Mutating a minibinder against a Paenibacillus larvae ATLF-like domain-containing protein

Target sequence: MVHRTETLLEQFISHIPRNILVGSVEKMNQDAAFIFTDNSLVFYDGNPDDLGFYNPAKKNLIIQINHEGHILKKDEVINTLFHEFGHTVDDLLFDNISLEKEFNEIYEEEKDNITIEEYIKEDSVEFFGGVFGYLYSPNLQQREQIQREAPKTCEFIKNLVENYPSL

Starting minibinder, 81 residues: MARRYKSIEEVLERLEELLDEDDREVLERAVDEDPEFKAAFTIRVNFVKYKNGLGEISDEELVEIGRKMAEKARERGFEAR

In silico complex, binder last:
């Protein structure tokens, strides 16, 4: 069990831009920033149907490794982790920029081009989180697909990342 | 044997008691001088603390993390003083 998550942590740490990783961890919950659990998300005030979530009130991430009695595949856990970290970045580093007019205009323009995942089309916040997650995914095919399907959103996010104060 | 830590600083204080002198010195230097290293260390400690949702980590788990991270700090060029 621990060995599966060790690989996951290495992939996460190595694929997230260094300035973003440091900036986010500094602003996250210092007691409980990253929670990997086989418990229902109800124990963390989340939706039991979800595979993970970012809690803006507690500034932490909760990611399931087991859901409804079934061990999740590594790729599912990785996708959820990167997606929910996208919400963390949006909230803690960019002050919910996904709700701002400029991002919403790009979201409305590009949301209908998405085939990689239906859920990220639901609103601009999910679009930011989802596109961020695929843009920095350890899966090359996911990175290539999201850049083809949402090029302006990806460029917007890359510019945010590149301009975030570096160490 | 297992306890809950409220910050990375508390974890480091405990590791000062548990690690040998060379590992302790290398780890402390890397955490103080390399923010990326500190972030990586924090993430690993938080993972072990909360893998079952309990928020606790044993001394044995901390020592394992501390030794591994001291090795990684040496790979980054940090040495004991």
């Amino acid at each position: 069990m621990v060995h599966r998550t060790e690989t996951l942590l290495e992939q996460f740490i190595s694929h997230i831009p260094r300035n973003i990783l440091v900036g986010s961890v500094e602003k996250m919950n210092q007691d409980a920033a990253f929670i990997f659990t086989d418990n229902s998300l109800v124990f963390y005030d989340g939706n039991p149907d979800d595979l993970g979530f970012y809690n803006p009130a507690k500034k932490n991430l909760i990611i399931q490794i087991n859901h409804e009695g079934h061990i999740l595949k590594k790729d599912e856990v990785i996708n959820t982790l990167f997606h929910e970290f996208g919400h963390t970045v949006d909230d803690l580093l960019f002050d919910n920029i996904s709700l701002e007019k400029e991002f919403n205009e790009i979201y409305e323009e590009e949301k209908d081009n998405i085939t990689i995942e239906e859920y990220i089309k639901e609103d601009s916040v999910e679009f930011f989180g989802g596109v961020f997650g695929y843009l920095y995914s350890p899966n090359l095919q996911q990175r290539e697909q999201i850049q083809r399907e949402a090029p302006k959103t990806c460029e917007f996010i890359k510019n945010l990342v590149e301009n975030y104060p570096s160490l | 044997m297992a306890r809950r830590y409220k910050s990375i600083e508390e974890v480091l204080e405990r590791l000062e008691e548990l690690l040998d002198e060379d590992d302790r010195e290398v780890l402390e230097r890397a955490v103080d001088e390399d923010p990326e290293f500190k972030a990586a260390f924090t993430i690993r400690v938080n993972f072990v603390k909360y893998k079952n949702g309990l928020g606790e980590i044993s001394d044995e788990e901390l020592v394992e993390i501390g030794r591994k991270m001291a090795e990684k700090a040496r790979e980054r060029g940090f040495e004991a003083r």

The site on the target included a helical surface bearing hydrophobic Leu9, Ile13, Leu21, Val22 and Val25, along with charged Glu6, Glu10 and Arg18. It also took in a loop from Gln30 to Ala33 and a strand from Phe34 to Phe36.

All structures and outcomes here were computed, and none was checked by experiment. Each mutant was built on and compared with the best design so far, called the reference. The first reference was the starting design, which could not be placed reliably on the target.

1. With E36Y and F47A engineered into the binder's third helix, the target was predicted to find it a far tighter partner. Binder Tyr36 hydrogen-bonded to the backbone of target Ile13 and lay against Ile13, Arg18 and Leu21, while binder Ala47 met target Phe36. The tyrosine may have supplied an anchor and the alanine may have relieved crowding, but their effects were not separated. This mutant became the reference.

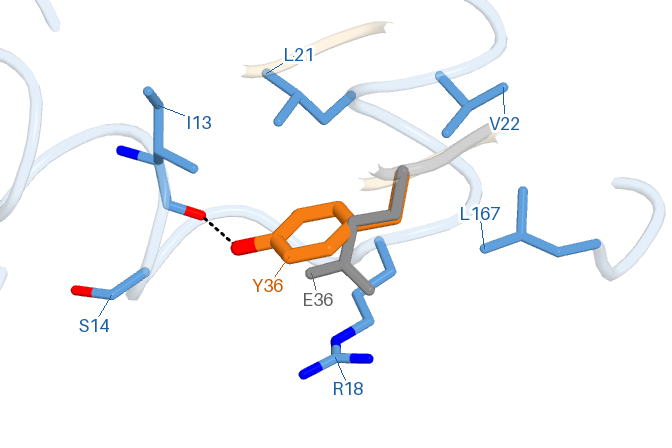
E36Y near target Ile13, Arg18 and Leu21, with the old side chain gray, the new one orange and target residues blue. In every panel, a dashed line is a polar contact in that particular model; the text follows the consensus of the predictions, so the two can differ.

2. The Y5F, Y36V and R44Y mutations left predicted affinity about the same. Binder Val36 lost the backbone hydrogen bond and rested on target Arg18 and Val22. Binder position 44 traded salt bridges to target Glu6 and Glu10 for packing against Glu6, Leu9 and Ile13, while position 5 stayed peripheral. Gains and losses may have balanced, and the reference was kept.

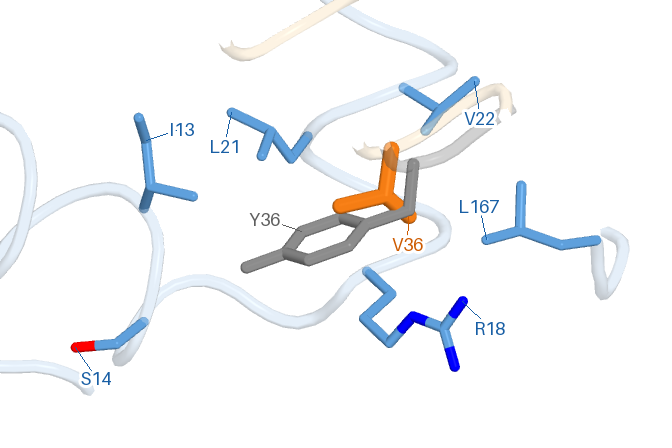
Y36V beside target Ile13, Arg18, Leu21 and Val22.

3. Carrying Y36R, the design was predicted to be a far weaker binder than the reference. No dependable complex emerged once the tyrosine was gone. Arginine probably suited this spot poorly because it brought a positive charge toward target Arg18 and offered no ring to cover Ile13 and Leu21.

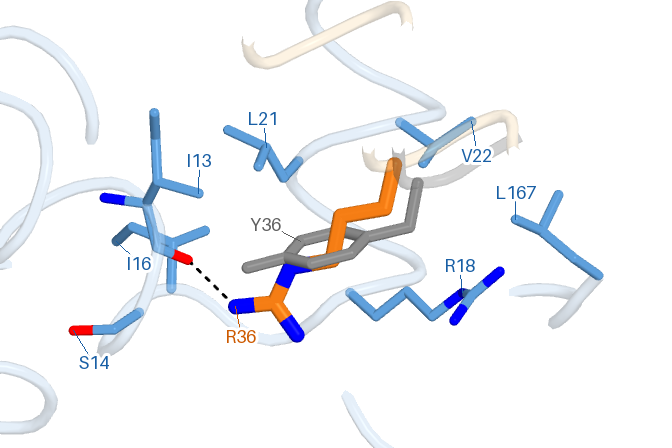
Y36R with target Ile13, Ile16, Arg18 and Leu21.

4. When A39G, N46A and I65V were modeled, the complex was greatly destabilized, and its arrangement became uncertain. Binder Ala39 had rested on target Val22 and Val25, and binder Asn46 had hydrogen-bonded to the backbone of target Ala33. Binder Ile65 had made no lasting target contact. Glycine could have loosened the helix, and alanine could not supply asparagine's side-chain bond, but neither was tested alone.

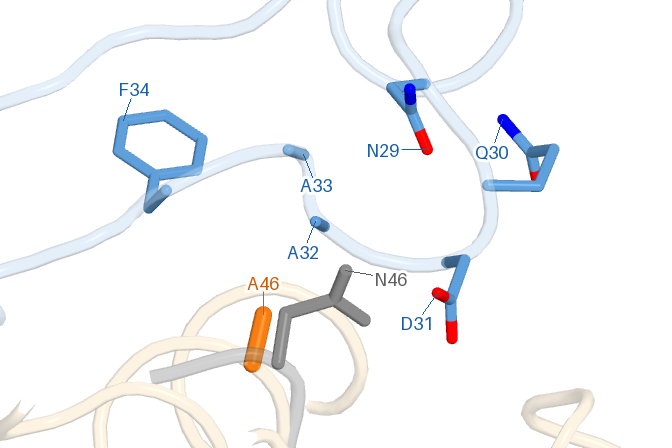
N46A alongside target residues Asn29 through Phe34.

5. Next came K6A, R44Q and A47V, giving a binder predicted to be about as tight as the reference. Binder Gln44 gave up the salt bridges to target Glu6 and Glu10 and only grazed Leu9. Binder Val47 reached target Leu9 as well as Phe36, and position 6 stayed at the fringe. The salt bridges thus seemed dispensable, unless the valine compensated. None of the three was kept.

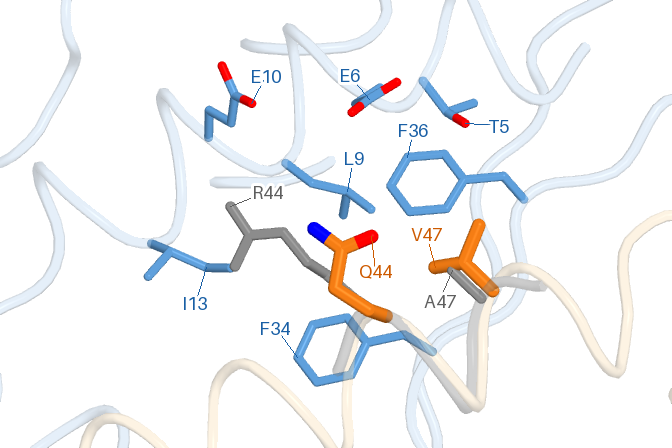
A47V and R44Q near target Glu6, Leu9, Glu10 and Phe36.

6. With Y36I built in, the target was expected to find the binder a looser partner. Binder Ile36 touched target Arg18 and Leu167, without the tyrosine's hydrogen bond or its packing on Ile13 and Leu21. Binder Ile43 also left those two residues for Leu9, and binder Val48 lost target Val2. Hydrophobicity alone was apparently not enough at position 36.

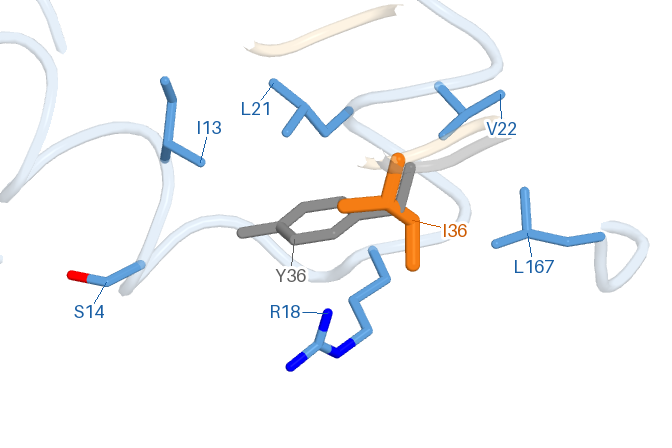
Y36I among target Ile13, Arg18, Leu21 and Leu167.

7. The A39S, N46R and E64Q mutations made little difference to computed affinity. Binder Ser39 still met target Val22 and Val25, Gln64 remained marginal, and Arg46 hydrogen-bonded to target Gln30. New backbone-to-backbone bonds formed with target Ala33, Phe34 and Phe36, but binder Ala47, Val48 and Lys49 lost earlier contacts. The interface seemed to have exchanged interactions without net benefit, so the reference stood.

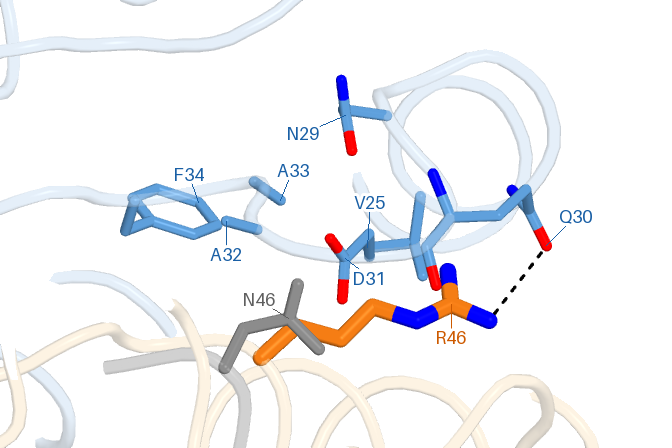
N46R next to target Gln30, Asp31, Ala33 and Phe34.

8. Carrying E13R, Y36E and R76K, the binder was predicted to be weaker than the reference. Binder Glu36 formed a salt bridge with target Arg18, and the change at binder position 76 removed a like charge from beside that arginine. Binder position 13 stayed off the interface. Better charge pairing apparently did not repay the loss of the tyrosine's hydrogen bond and hydrophobic contacts.

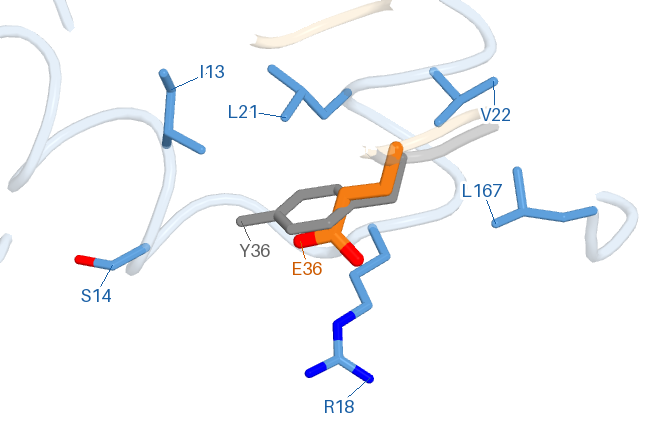
Y36E with target Ile13, Arg18 and Leu21.

9. When Y5F, Y36L and K68E were modeled, the complex was strongly destabilized, leaving no trustworthy binding mode. The mutations removed both binder Tyr36 and the lysine that had paired with target Glu6. Y5F had been tolerated in mutant 2, which cast suspicion on the other two changes without distinguishing between them.

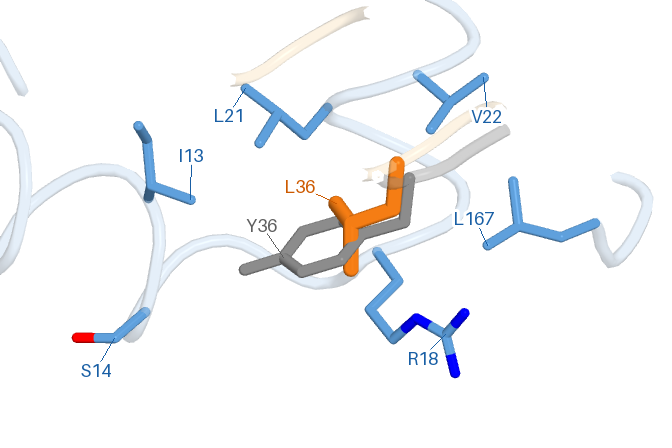
Y36L near target Ile13, Arg18, Leu21 and Val22.

10. The pair under evaluation was Y50F and E64F, and predicted binding was about as tight as the reference's. Binder position 50 lost its packing on target Ala32 and Ile35, whereas binder Phe64 settled against target Val2, His3 and Glu6. Elsewhere the binder gained contacts with target Leu9 and Ala32, while its Pro35 left Val22. These shifts may have offset one another, and the pair was dropped.

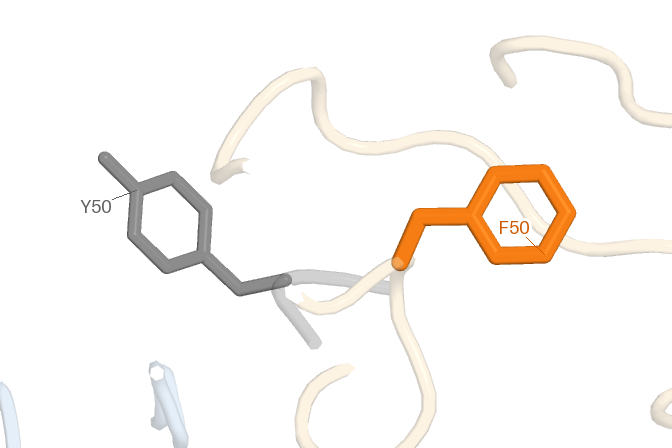
Y50F, with the old binder laid onto the new pose and no target residue near enough to draw.

11. With Y36V alone engineered in, the target was predicted to find the binder an essentially unchanged partner. Binder Val36 again met target Arg18 and Val22, and binder Arg76 no longer sat close to Arg18. The tyrosine's hydrogen bond therefore appeared nonessential. Unlike isoleucine, valine left binder Ile43's contacts intact, which might explain the difference between them. The reference retained Tyr36.

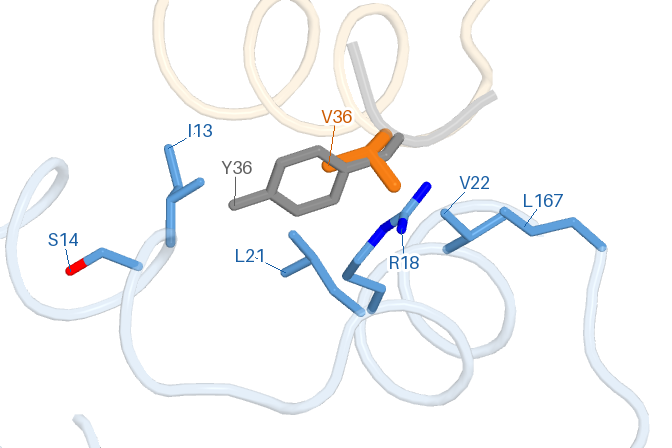
Y36V with target Ile13, Arg18, Leu21 and Val22.

12. The P35D, K51G and K68L mutations severely compromised predicted affinity, and the binder could no longer be placed with confidence. Binder Pro35 had leaned on target Val22, binder Lys68 had formed a salt bridge with target Glu6, and binder Lys51 had lacked a steady partner. A charge beside Val22, a glycine in the helix or the missing salt bridge could each have contributed.

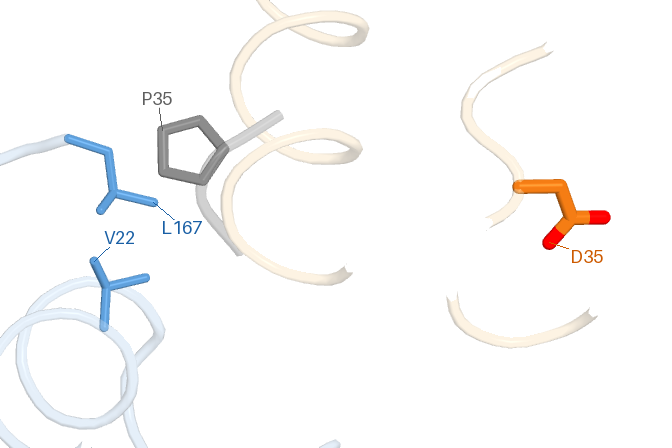
P35D near target Val22 and Leu167, with the mutant laid onto the earlier design's pose.

13. Carrying A39I and A47V, the design was expected to bind far more weakly than the reference. Binder Ile39 added a contact with target Leu21, and Val47 one with Leu9, yet binder Pro35, Thr42 and Val48 lost target Val22, Val25 and Val2, respectively. Since Val47 had been tolerated in mutant 5, the likelier cause was the bulkier Ile39 wedging the helix away.

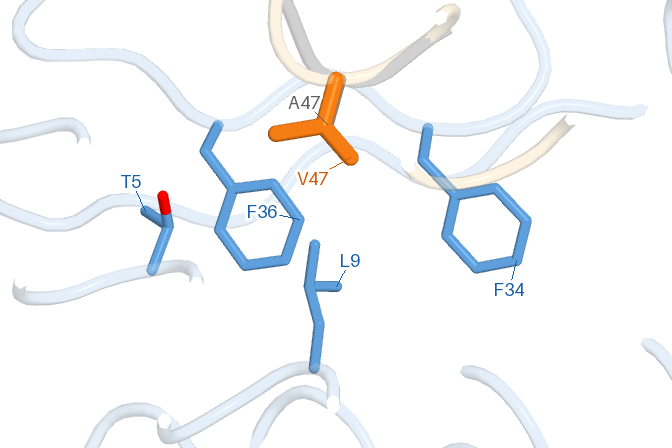
A47V beside target Thr5, Leu9, Phe34 and Phe36.

14. When Y36D and Y50L were modeled, the complex was greatly destabilized and had no reliable geometry. Both binder tyrosines had covered hydrophobic target residues, including Ile13 and Ile35. Mutant 10 had tolerated losing the contacts at position 50, so the short, charged Asp36 was the stronger suspect, although a role for Leu50 was not excluded.

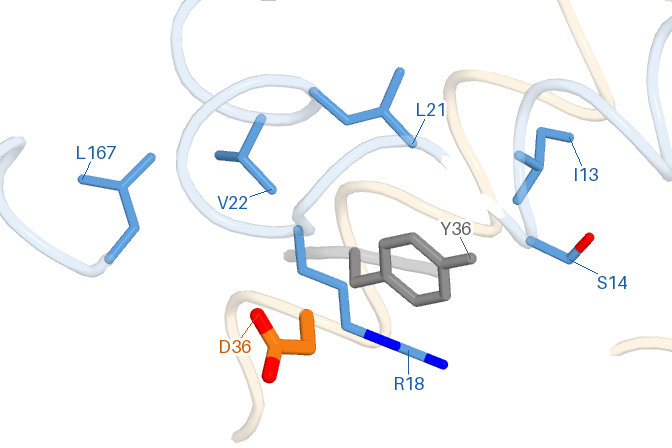
Y36D near target Ile13, Arg18 and Leu21.

15. It was R44Y alone that was evaluated next, and the resulting binder was predicted to be tighter than the reference. Binder Tyr44 exchanged the salt bridges to target Glu6 and Glu10 for packing on Leu9 and Ile13, and binder Ile43 also gained Leu9. Covering this hydrophobic patch was plausibly worth more than ion pairs that compete with water. The contacts did not clearly explain why mutant 2, which included R44Y, had shown no gain. This mutant became the reference.

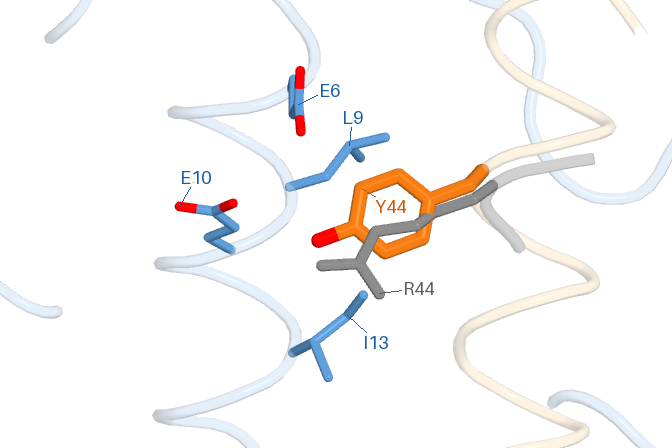
R44Y facing target Glu6, Leu9, Glu10 and Ile13.

16. With K51Q, L54T and K68E added, the target was predicted to find the binder a tighter partner. Binder Lys51 had touched target Met1 and Val2 in the new reference, and Gln51 kept only Val2, while position 54 stayed out of contact. Binder Glu68 replaced a salt bridge to target Glu6 with a like charge near Glu6 and Glu10. These contacts did not explain the improvement, and all three mutations entered the reference together.

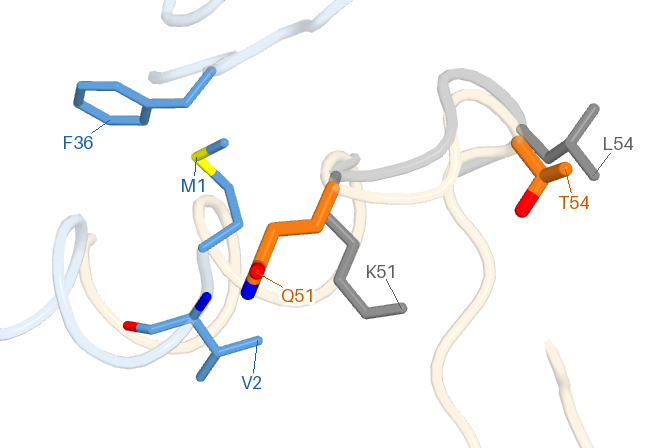
K51Q and L54T with target Met1, Val2 and Phe36.

17. The K6M mutation compromised predicted affinity. This binder loop position only brushed the target before and after, but binder Arg4 and Lys49 both lost salt bridges to target Asp31. New contacts with target Val22 and Gln30 apparently did not compensate. The effect was probably indirect, through a shift in how the binder met the target's loop.

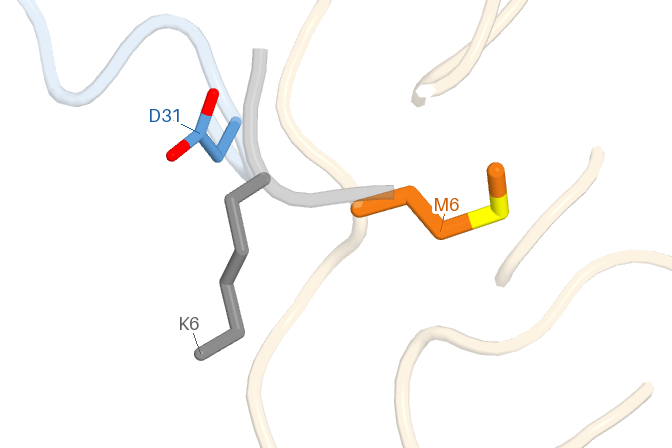
K6M beside target Asp31.

18. Carrying E25Q, the binder was predicted to be little different from the reference. Position 25, in its second helix, had no steady target contact with either side chain, which probably explained the tolerance. Binder Glu64 gained a contact with target Met1 without evident benefit, and the mutation was not kept.

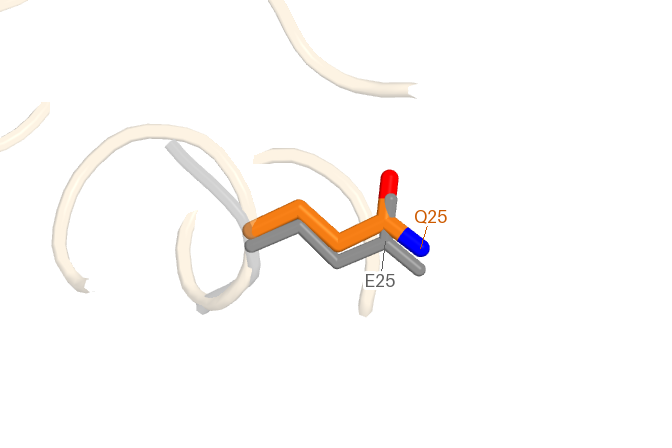
E25Q, with no target residue close enough to be drawn.

The best design was mutant 16, which carried E36Y, R44Y, F47A, K51Q, L54T and K68E. It had a confidently modeled interface and was predicted to bind far better than the start.

Final sequence: MARRYKSIEEVLERLEELLDEDDREVLERAVDEDPYFKAAFTIYVNAVKYQNGTGEISDEELVEIGREMAEKARERGFEAR

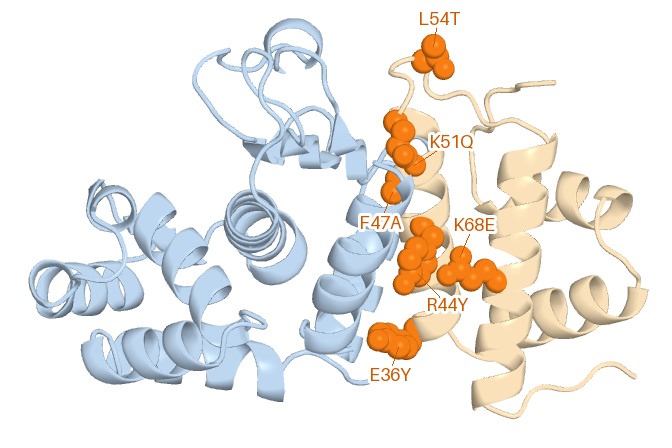
The whole final complex, with the target pale blue, the binder pale orange and side chains that differ from the start as orange spheres.

The predictions favored a binder that laid its third helix across the target's hydrophobic surface. Binder Ile43 sat at the center, against target Leu9, Ile13, Leu21, Val25 and Phe34, although it was never varied. Beside it, tyrosine at 44 covered Leu9 and Ile13 and was preferred to a salt-bridging arginine. Position 36 was served by tyrosine, with valine about equal while Arg44 was present. Small side chains suited position 39 (alanine or serine, against target Val22 and Val25) and position 47 (alanine or valine, against target Phe36), though that evidence came from combined mutations.

Around this core, the favored design used Asn46 to hydrogen-bond to the target backbone, Tyr50 to cover target Ala32 and Ile35, and Lys72 to pair with target Glu10. Its salt bridges from Arg4 and Lys49 to target Asp31 appeared worth preserving.

The predictions argued against arginine or isoleucine at binder position 36 and methionine at 6. Less directly, they disfavored leucine or an acidic residue at 36, bulk at 39 and glycine within the third helix. Overall, they favored a close hydrophobic fit more consistently than they favored matched charges.